# Nanobody replacements against a Corynebacterium DUF6457 protein

The target is a DUF6457 domain-containing protein from Corynebacterium.

Target sequence: MNARKDENLASAHTWLTTAATSLDLEPSLVNDLMRDILDLTRDVAHGPSRPAAPVTAFLLGLAVGRETSDAEETVALTKSQVHALQAMLKEMS

Starting nanobody, numbered sequentially like the target: QVQLVETGGGLVQAGGSLRLSCAASGSIGIVVFLGWFRQAPGKEREFVATILTYGDYTYYADSVKGRFTISRDNGKNMVYLQMHSLKPEDTAIYYCAASIPSAVRSAEKVTYWGQGTQVTVSS

This is the structural model for those sequences.
């Protein structure tokens, strides 16, 4: 059983919901995007560089944020950008 | 490199319908949006419709809302523009367009263009 892993994901979700609220962002973004962002950062960390992983997520957030403030559009655009970055990583390997 | 090839243009009577197709090939995984722009004689290339590569999130120019529908088939890397209730002012060269990392409705941010296909709407 992965009870410890489940507890870590639950506390990550709780913290991220608190952080989103504090940043005046829709908390639903956490549920909608957490897996996609974790997958991207894992791919960056195991590919080009572990230190690049969190900075990649920040750059993606900045790029999306300057294009829209609508939550539904944010989710769709972020997922599209994640897939594009993952495709770039595959082309580099 | 992404290659875009349009088909389906032609001459149609006002009130008629036409379906444009765009086949995308090459490094299409790095593209964030696909869409259509058009250029009427003597005018600048203008936004018509775009669709994000993930999900069915779509954007339309006000002049075509309710009349045009953009869609895609990811399995075949195809983008379609279904045009209904065509008007003479829809006469233009229609270009398939693709962009990487920016989801934008303006021509200056488009990275890849197709060759264009002529749509002529007669009265």
């Amino acid at each position: 059983m992965n009870a410890r892993k489940d507890e870590n994901l639950a506390s990550a979700h709780t913290w991220l919901t608190t952080a989103a609220t504090s940043l005046d962002l829709e908390p639903s973004l956490v549920n909608d995007l957490m897996r996609d962002i974790l997958d991207l950062t894992r791919d960056v960390a195991h590919g080009p560089s572990r230190p690049a992983a969190p900075v990649t997520a920040f750059l993606l957030g900045l790029a999306v944020g300057r294009e829209t403030s609508d939550a539904e559009e944010t989710v769709a655009l972020t997922k599209s950008q994640v897939h594009a970055l993952q495709a770039m990583l595959k082309e580099m390997s | 490199q992404v290659q875009l090839v349009e088909t389906g243009g032609g001459l149609v009577q006002a009130g008629g319908s036409l379906r444009l197709s765009c086949a995308a090939s090459g490094s299409i995984g790095i593209v964030v949006f696909l869409g259509w722009f058009r250029q009427a004689p003597g005018k600048e290339r203008e936004f018509v419709a775009t669709i994000l590569t993930y999900g069915d999130y779509t954007y339309y120019a006000d002049s075509v809302k309710g009349r045009f529908t953009i869609s895609r088939d990811n399995g075949k890397n195809m983008v379609y523009l279904q045009m209904h209730s065509l008007k003479p002012e829809d006469t233009a060269i229609y270009y398939c367009a693709a962009s990487i990392p920016s989801a934008v409705r303006s021509a200056e941010k488009v990275t890849y263009w197709g060759q264009g296909t002529q749509v002529t709407v007669s009265s």

All structures and outcomes here come from computational prediction rather than measurement, and real binding may differ.

## CDR2 against the target's Glu72 to Ser80

The first design puts threonine in place of the nanobody's Tyr57, which lies against target residues Glu72, Glu73 and Ala76. The takeaway is that predicted binding improves greatly, and this design becomes the template, the running best on which later replacements are made. Thr57 contacts only Ala76. Target Ser80 gains contact with binder Leu52 and a backbone hydrogen bond with Val32, though it loses one with Tyr54, and binder Tyr59 loses its hydrogen bond to Glu73. Removing the bulky ring may let the loops settle better against the helix.

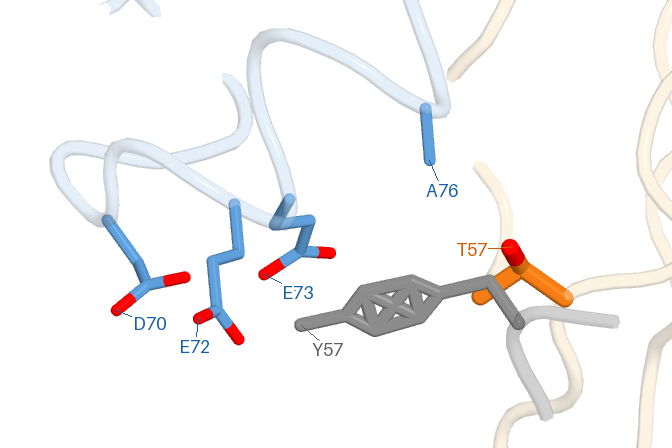
Threonine (orange) in place of Tyr57 (gray), with target Asp70, Glu72, Glu73 and Ala76 in blue. Dashes in these pictures mark polar contacts in a single prediction; the text counts only contacts that most of the models share.

Serine in place of Leu52 shortens a CDR2 side chain that rests on target Ala76, Leu77 and Ser80. The predicted outcome is a large loss of affinity, and the template stands. The model cannot place this nanobody on the target with confidence. A small polar group probably fails to cover the largely nonpolar patch that leucine fits.

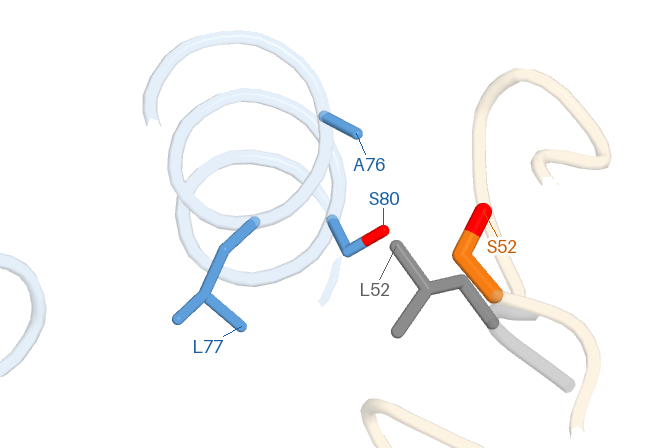
Serine in place of Leu52, with target Ala76, Leu77 and Ser80.

Next comes phenylalanine in place of Thr53, a CDR2 residue that only grazes target Ser80. When it is modeled, the complex is strongly destabilized, so threonine stays. Phe53 is just as marginal to Ser80, and the contacts do not explain the loss. The ring may disturb the shape of the loop.

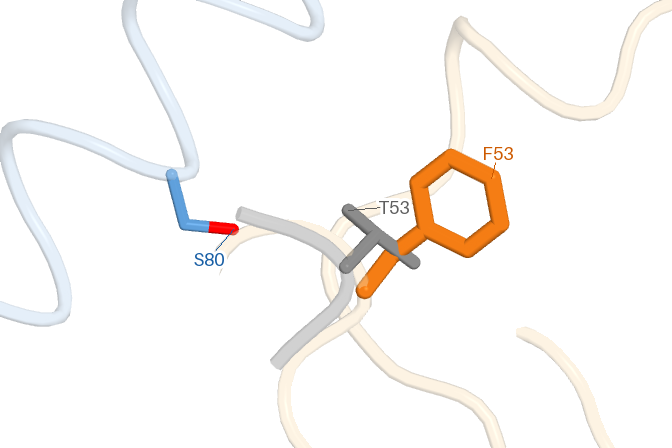
Phenylalanine in place of Thr53, with target Ser80.

## CDR3 and CDR2 around the target's Leu77 and Gln81

In CDR3, leucine takes the place of Ile100, which brushes target Gln81 and Met88. Here predicted binding deteriorates sharply, and the template is unchanged. Leu100 makes no consistent contact with the target. Since the two residues are isomers, shape is the likely cause: isoleucine branches next to the backbone and may help hold the loop in position.

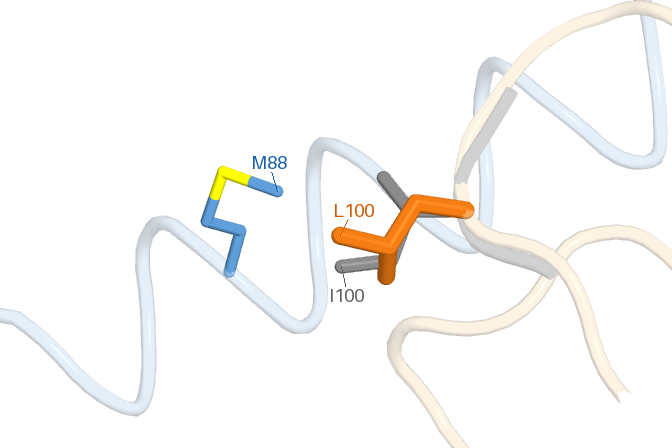
Leucine in place of Ile100, with target Met88.

Another design has phenylalanine in place of Leu52, over the target's Ala76, Leu77 and Ser80. The prediction is a large loss of affinity, and leucine is retained. As with serine, no reliable binding arrangement emerges. Together the two replacements suggest that this site needs a nonpolar side chain of about leucine's size and shape.

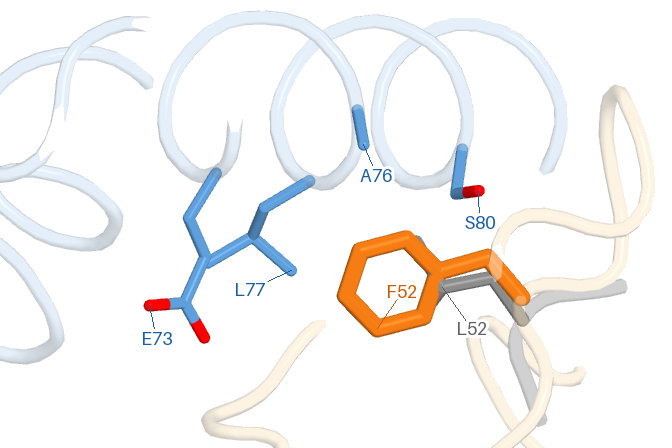
Phenylalanine in place of Leu52, with target Glu73, Ala76, Leu77 and Ser80.

Alanine in place of Ser102 removes a hydroxyl from a CDR3 residue in faint contact with target Ala63, Val64, Glu67, Leu77 and Gln81. In the model the complex is stabilized, and this design becomes the template. Ala102 sits against Leu77, and both it and binder Ile100 form backbone hydrogen bonds with Gln81. A methyl group probably suits these partly nonpolar surroundings better than a hydroxyl, which is costly to bury without a partner.

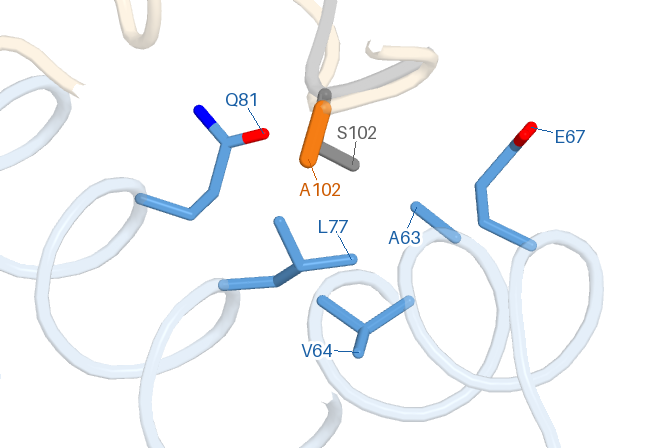
Alanine in place of Ser102, with target Ala63, Val64, Glu67, Leu77 and Gln81.

## CDR1 near the target's Ser80 to Ala84

Methionine in place of Leu34 alters a CDR1 residue that has no regular contact with the target. The upshot is that expected binding holds steady, and the replacement is not carried forward. Met34 also stays clear of the target, and one nonpolar side chain presumably serves as well as the other within the nanobody.

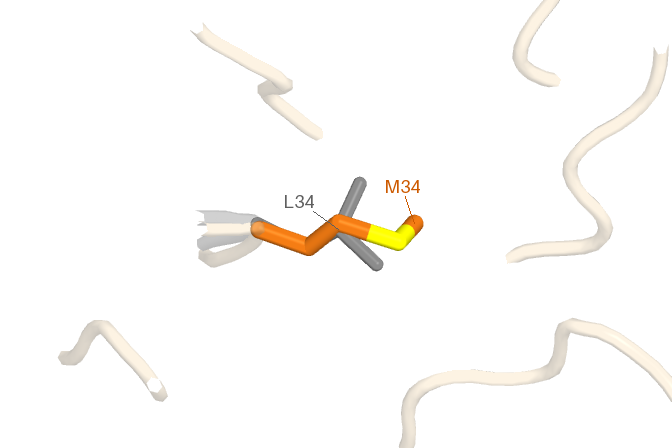
Methionine in place of Leu34, with no target residue near enough to draw.

Leucine in place of Val31 lengthens a CDR1 side chain that just reaches target Ala84. The predicted outcome is essentially no change in affinity, so the template keeps valine. Leu31 has the same slight contact with Ala84, suggesting that the added carbon finds no useful surface.

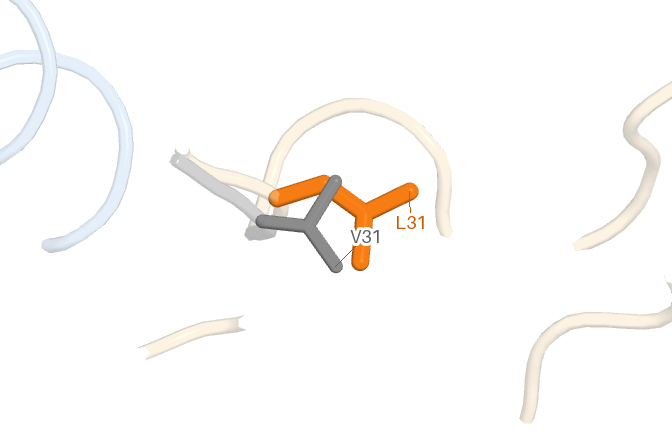
Leucine in place of Val31, with no target residue near enough to draw.

The following design has isoleucine in place of Val32, which lies against target Ser80 and Gln81 and forms a backbone hydrogen bond with Ser80. When this is modeled, the complex is strongly destabilized, and the design is set aside. Ile32 keeps those contacts, but binder Tyr59 and Ala102 lose contact with target Leu77, and Ile100 loses its hydrogen bond to Gln81. The extra bulk may wedge the neighboring loops away from the helix.

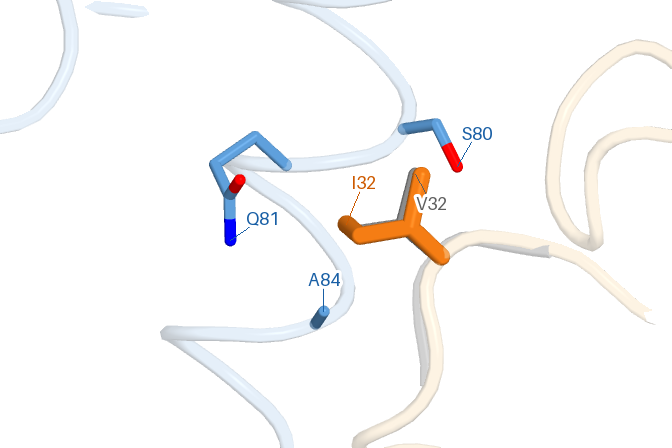
Isoleucine in place of Val32, with target Ser80, Gln81 and Ala84.

## The flanks, at the target's Glu67, Glu73 and Ala87

Valine in place of Arg105 changes a CDR3 residue that forms a salt bridge with target Glu73. The result is that predicted binding deteriorates greatly, and arginine stays. Val105 has no lasting target contact, while binder Tyr59 regains a hydrogen bond to Glu73 but leaves Leu77. That bond apparently cannot substitute for a long, positively charged partner for the glutamate.

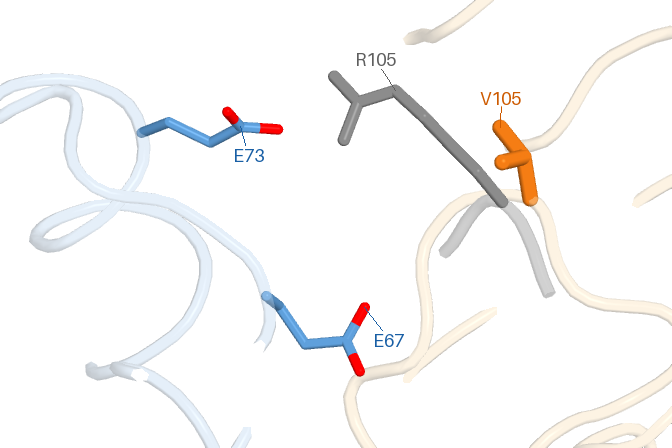
Valine in place of Arg105, with target Glu67 and Glu73.

In CDR1, alanine goes in place of Gly29, which skims target His83, Ala84 and Ala87. Predicted affinity is about the same, and the template keeps glycine. Ala29 touches the same residues just as lightly, so there seems to be room for a methyl group but little for it to gain.

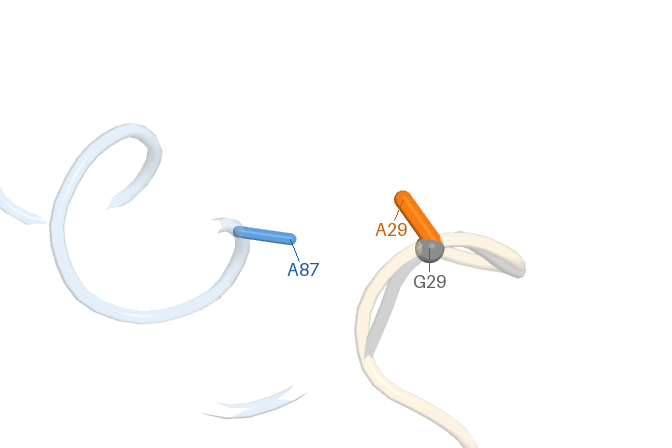
Alanine in place of Gly29, with target Ala87.

Arginine in place of Ala103 adds a charge at a CDR3 position in slight contact with target Glu67. The modeled complex is largely unaffected, and the replacement is not adopted. Arg103 forms a salt bridge with Glu67, which also gains a salt bridge with binder Arg105 and a backbone hydrogen bond with Val104. However, Arg103 lies close to the target's Arg66, and repulsion between them may offset these gains.

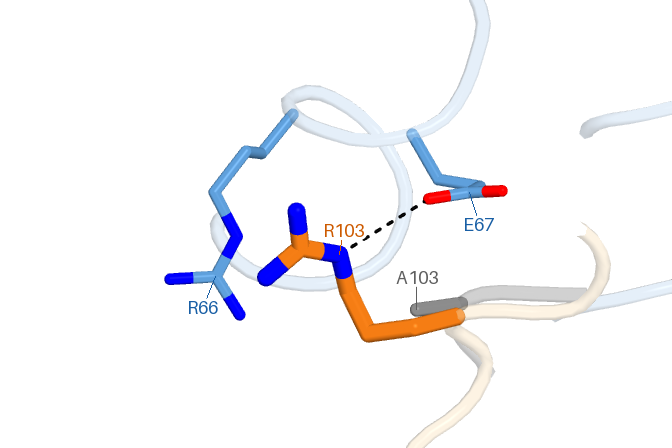
Arginine in place of Ala103, with target Arg66 and Glu67.

Valine in place of Ala103 puts a branched side chain at the same spot beside target Glu67. This time expected binding deteriorates, so alanine remains. Val103 presses against Glu67, and binder Thr53 gains a hydrogen bond to target Ser80. Size alone is an unlikely cause, since arginine is tolerated. Valine may instead shield the glutamate from water without offering it a polar partner.

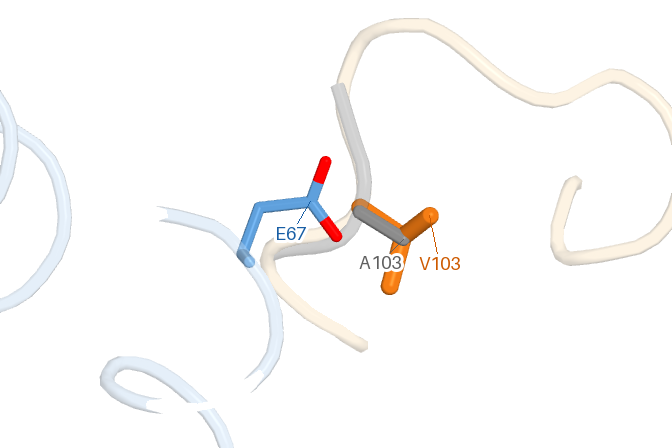
Valine in place of Ala103, with target Glu67.

## CDR1 and CDR3 along the target's Ser80 to Glu91

Serine in place of Val32 shrinks the CDR1 residue that contacts target Ser80 and Gln81 and shares a backbone hydrogen bond with Ser80. The predicted outcome is a gain of affinity, and this design becomes the template. Ser32 keeps both kinds of interaction with Ser80 but gives up Gln81, which now meets binder Ala102 more fully. Binder Ile30 also reaches target Glu91. Taken with the isoleucine result, this suggests a tight site where less bulk lets the surrounding loops approach.

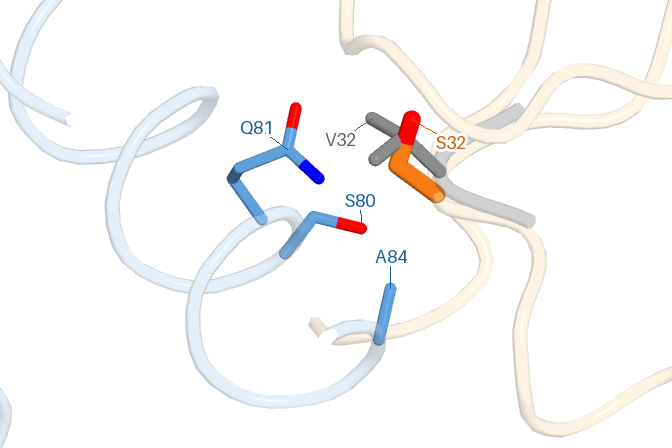
Serine in place of Val32, with target Ser80, Gln81 and Ala84.

Phenylalanine in place of Ile30 changes a CDR1 side chain lying across target Ala87, Met88 and Glu91. When it is modeled, the complex is destabilized, and the template keeps isoleucine. Phe30 covers the same residues, but binder Ser27 loses its hydrogen bond to Glu91. The ring may shift this end of the loop without adding useful contact.

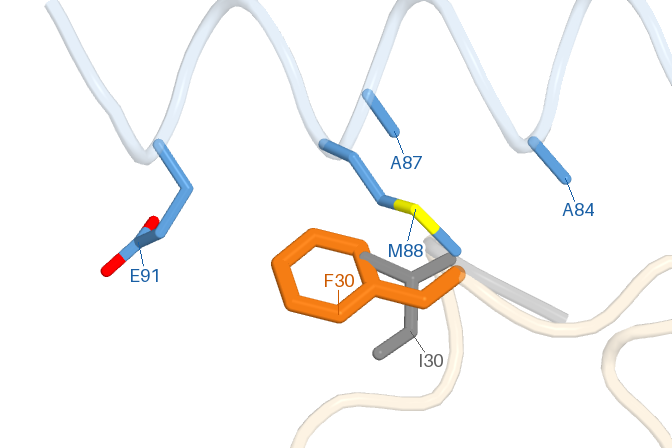
Phenylalanine in place of Ile30, with target Ala84, Ala87, Met88 and Glu91.

Threonine in place of Pro101 alters a CDR3 residue only weakly in touch with target Gln81. The takeaway is that predicted binding deteriorates, and proline stays. Thr101 is equally marginal to Gln81. Although binder Ser32 gains contact with Gln81, Ile100, Ala102 and Ala103 lose their close fit with target Met88, Leu77 and Glu67, respectively. Proline's rigid ring probably holds these neighbors in position.

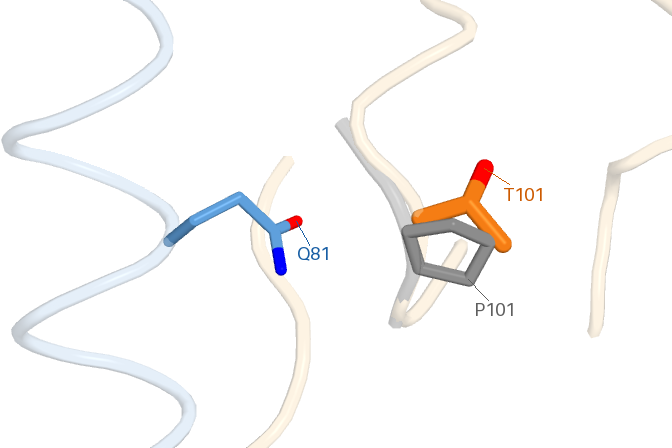
Threonine in place of Pro101, with target Gln81.

## The resulting interface

The best design overall carries threonine in place of Tyr57, alanine in place of Ser102 and serine in place of Val32. It is predicted to bind far better than the starting nanobody, and its interface is modeled with confidence.

Final sequence: QVQLVETGGGLVQAGGSLRLSCAASGSIGIVSFLGWFRQAPGKEREFVATILTYGDTTYYADSVKGRFTISRDNGKNMVYLQMHSLKPEDTAIYYCAASIPAAVRSAEKVTYWGQGTQVTVSS

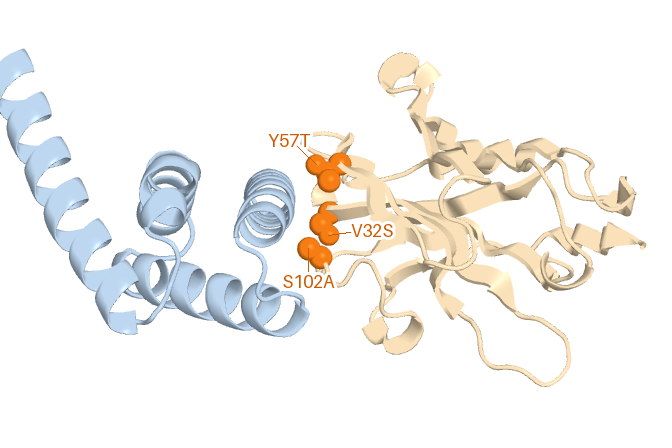
The whole final complex, with the target in pale blue, the nanobody in pale orange and the side chains that differ from the start as orange spheres.

The predictions favor a binder that fits closely along the target's helical surface from Glu73 to Glu91. At the center, target Ala76 and Leu77 call for a medium aliphatic side chain, supplied by Leu52, with Tyr59, Ala102 and Val104 also covering Leu77. Target Ser80 and Gln81 take backbone hydrogen bonds, the former from binder Ser32 and Tyr54 and the latter from Ile100 and Ala102. Smaller side chains at binder positions 32, 57 and 102 appear to help the loops make this fit.

On one flank, target Glu73 favors a positive partner, as in Arg105. On the other, Ile30 covers target Ala87 and Met88 while Ser27 hydrogen bonds to Glu91. Binder Thr53, Ile100 and Pro101 are worth keeping, probably for loop shape, whereas positions 29, 31 and 34 accept the modest replacements tried without benefit.

The predictions disfavor phenylalanine at binder positions 30, 52 and 53, serine at 52, added bulk at 32 and valine at 103 or 105. Arginine at 103 brings no expected gain, perhaps because a charge that pairs with target Glu67 also lands beside Arg66.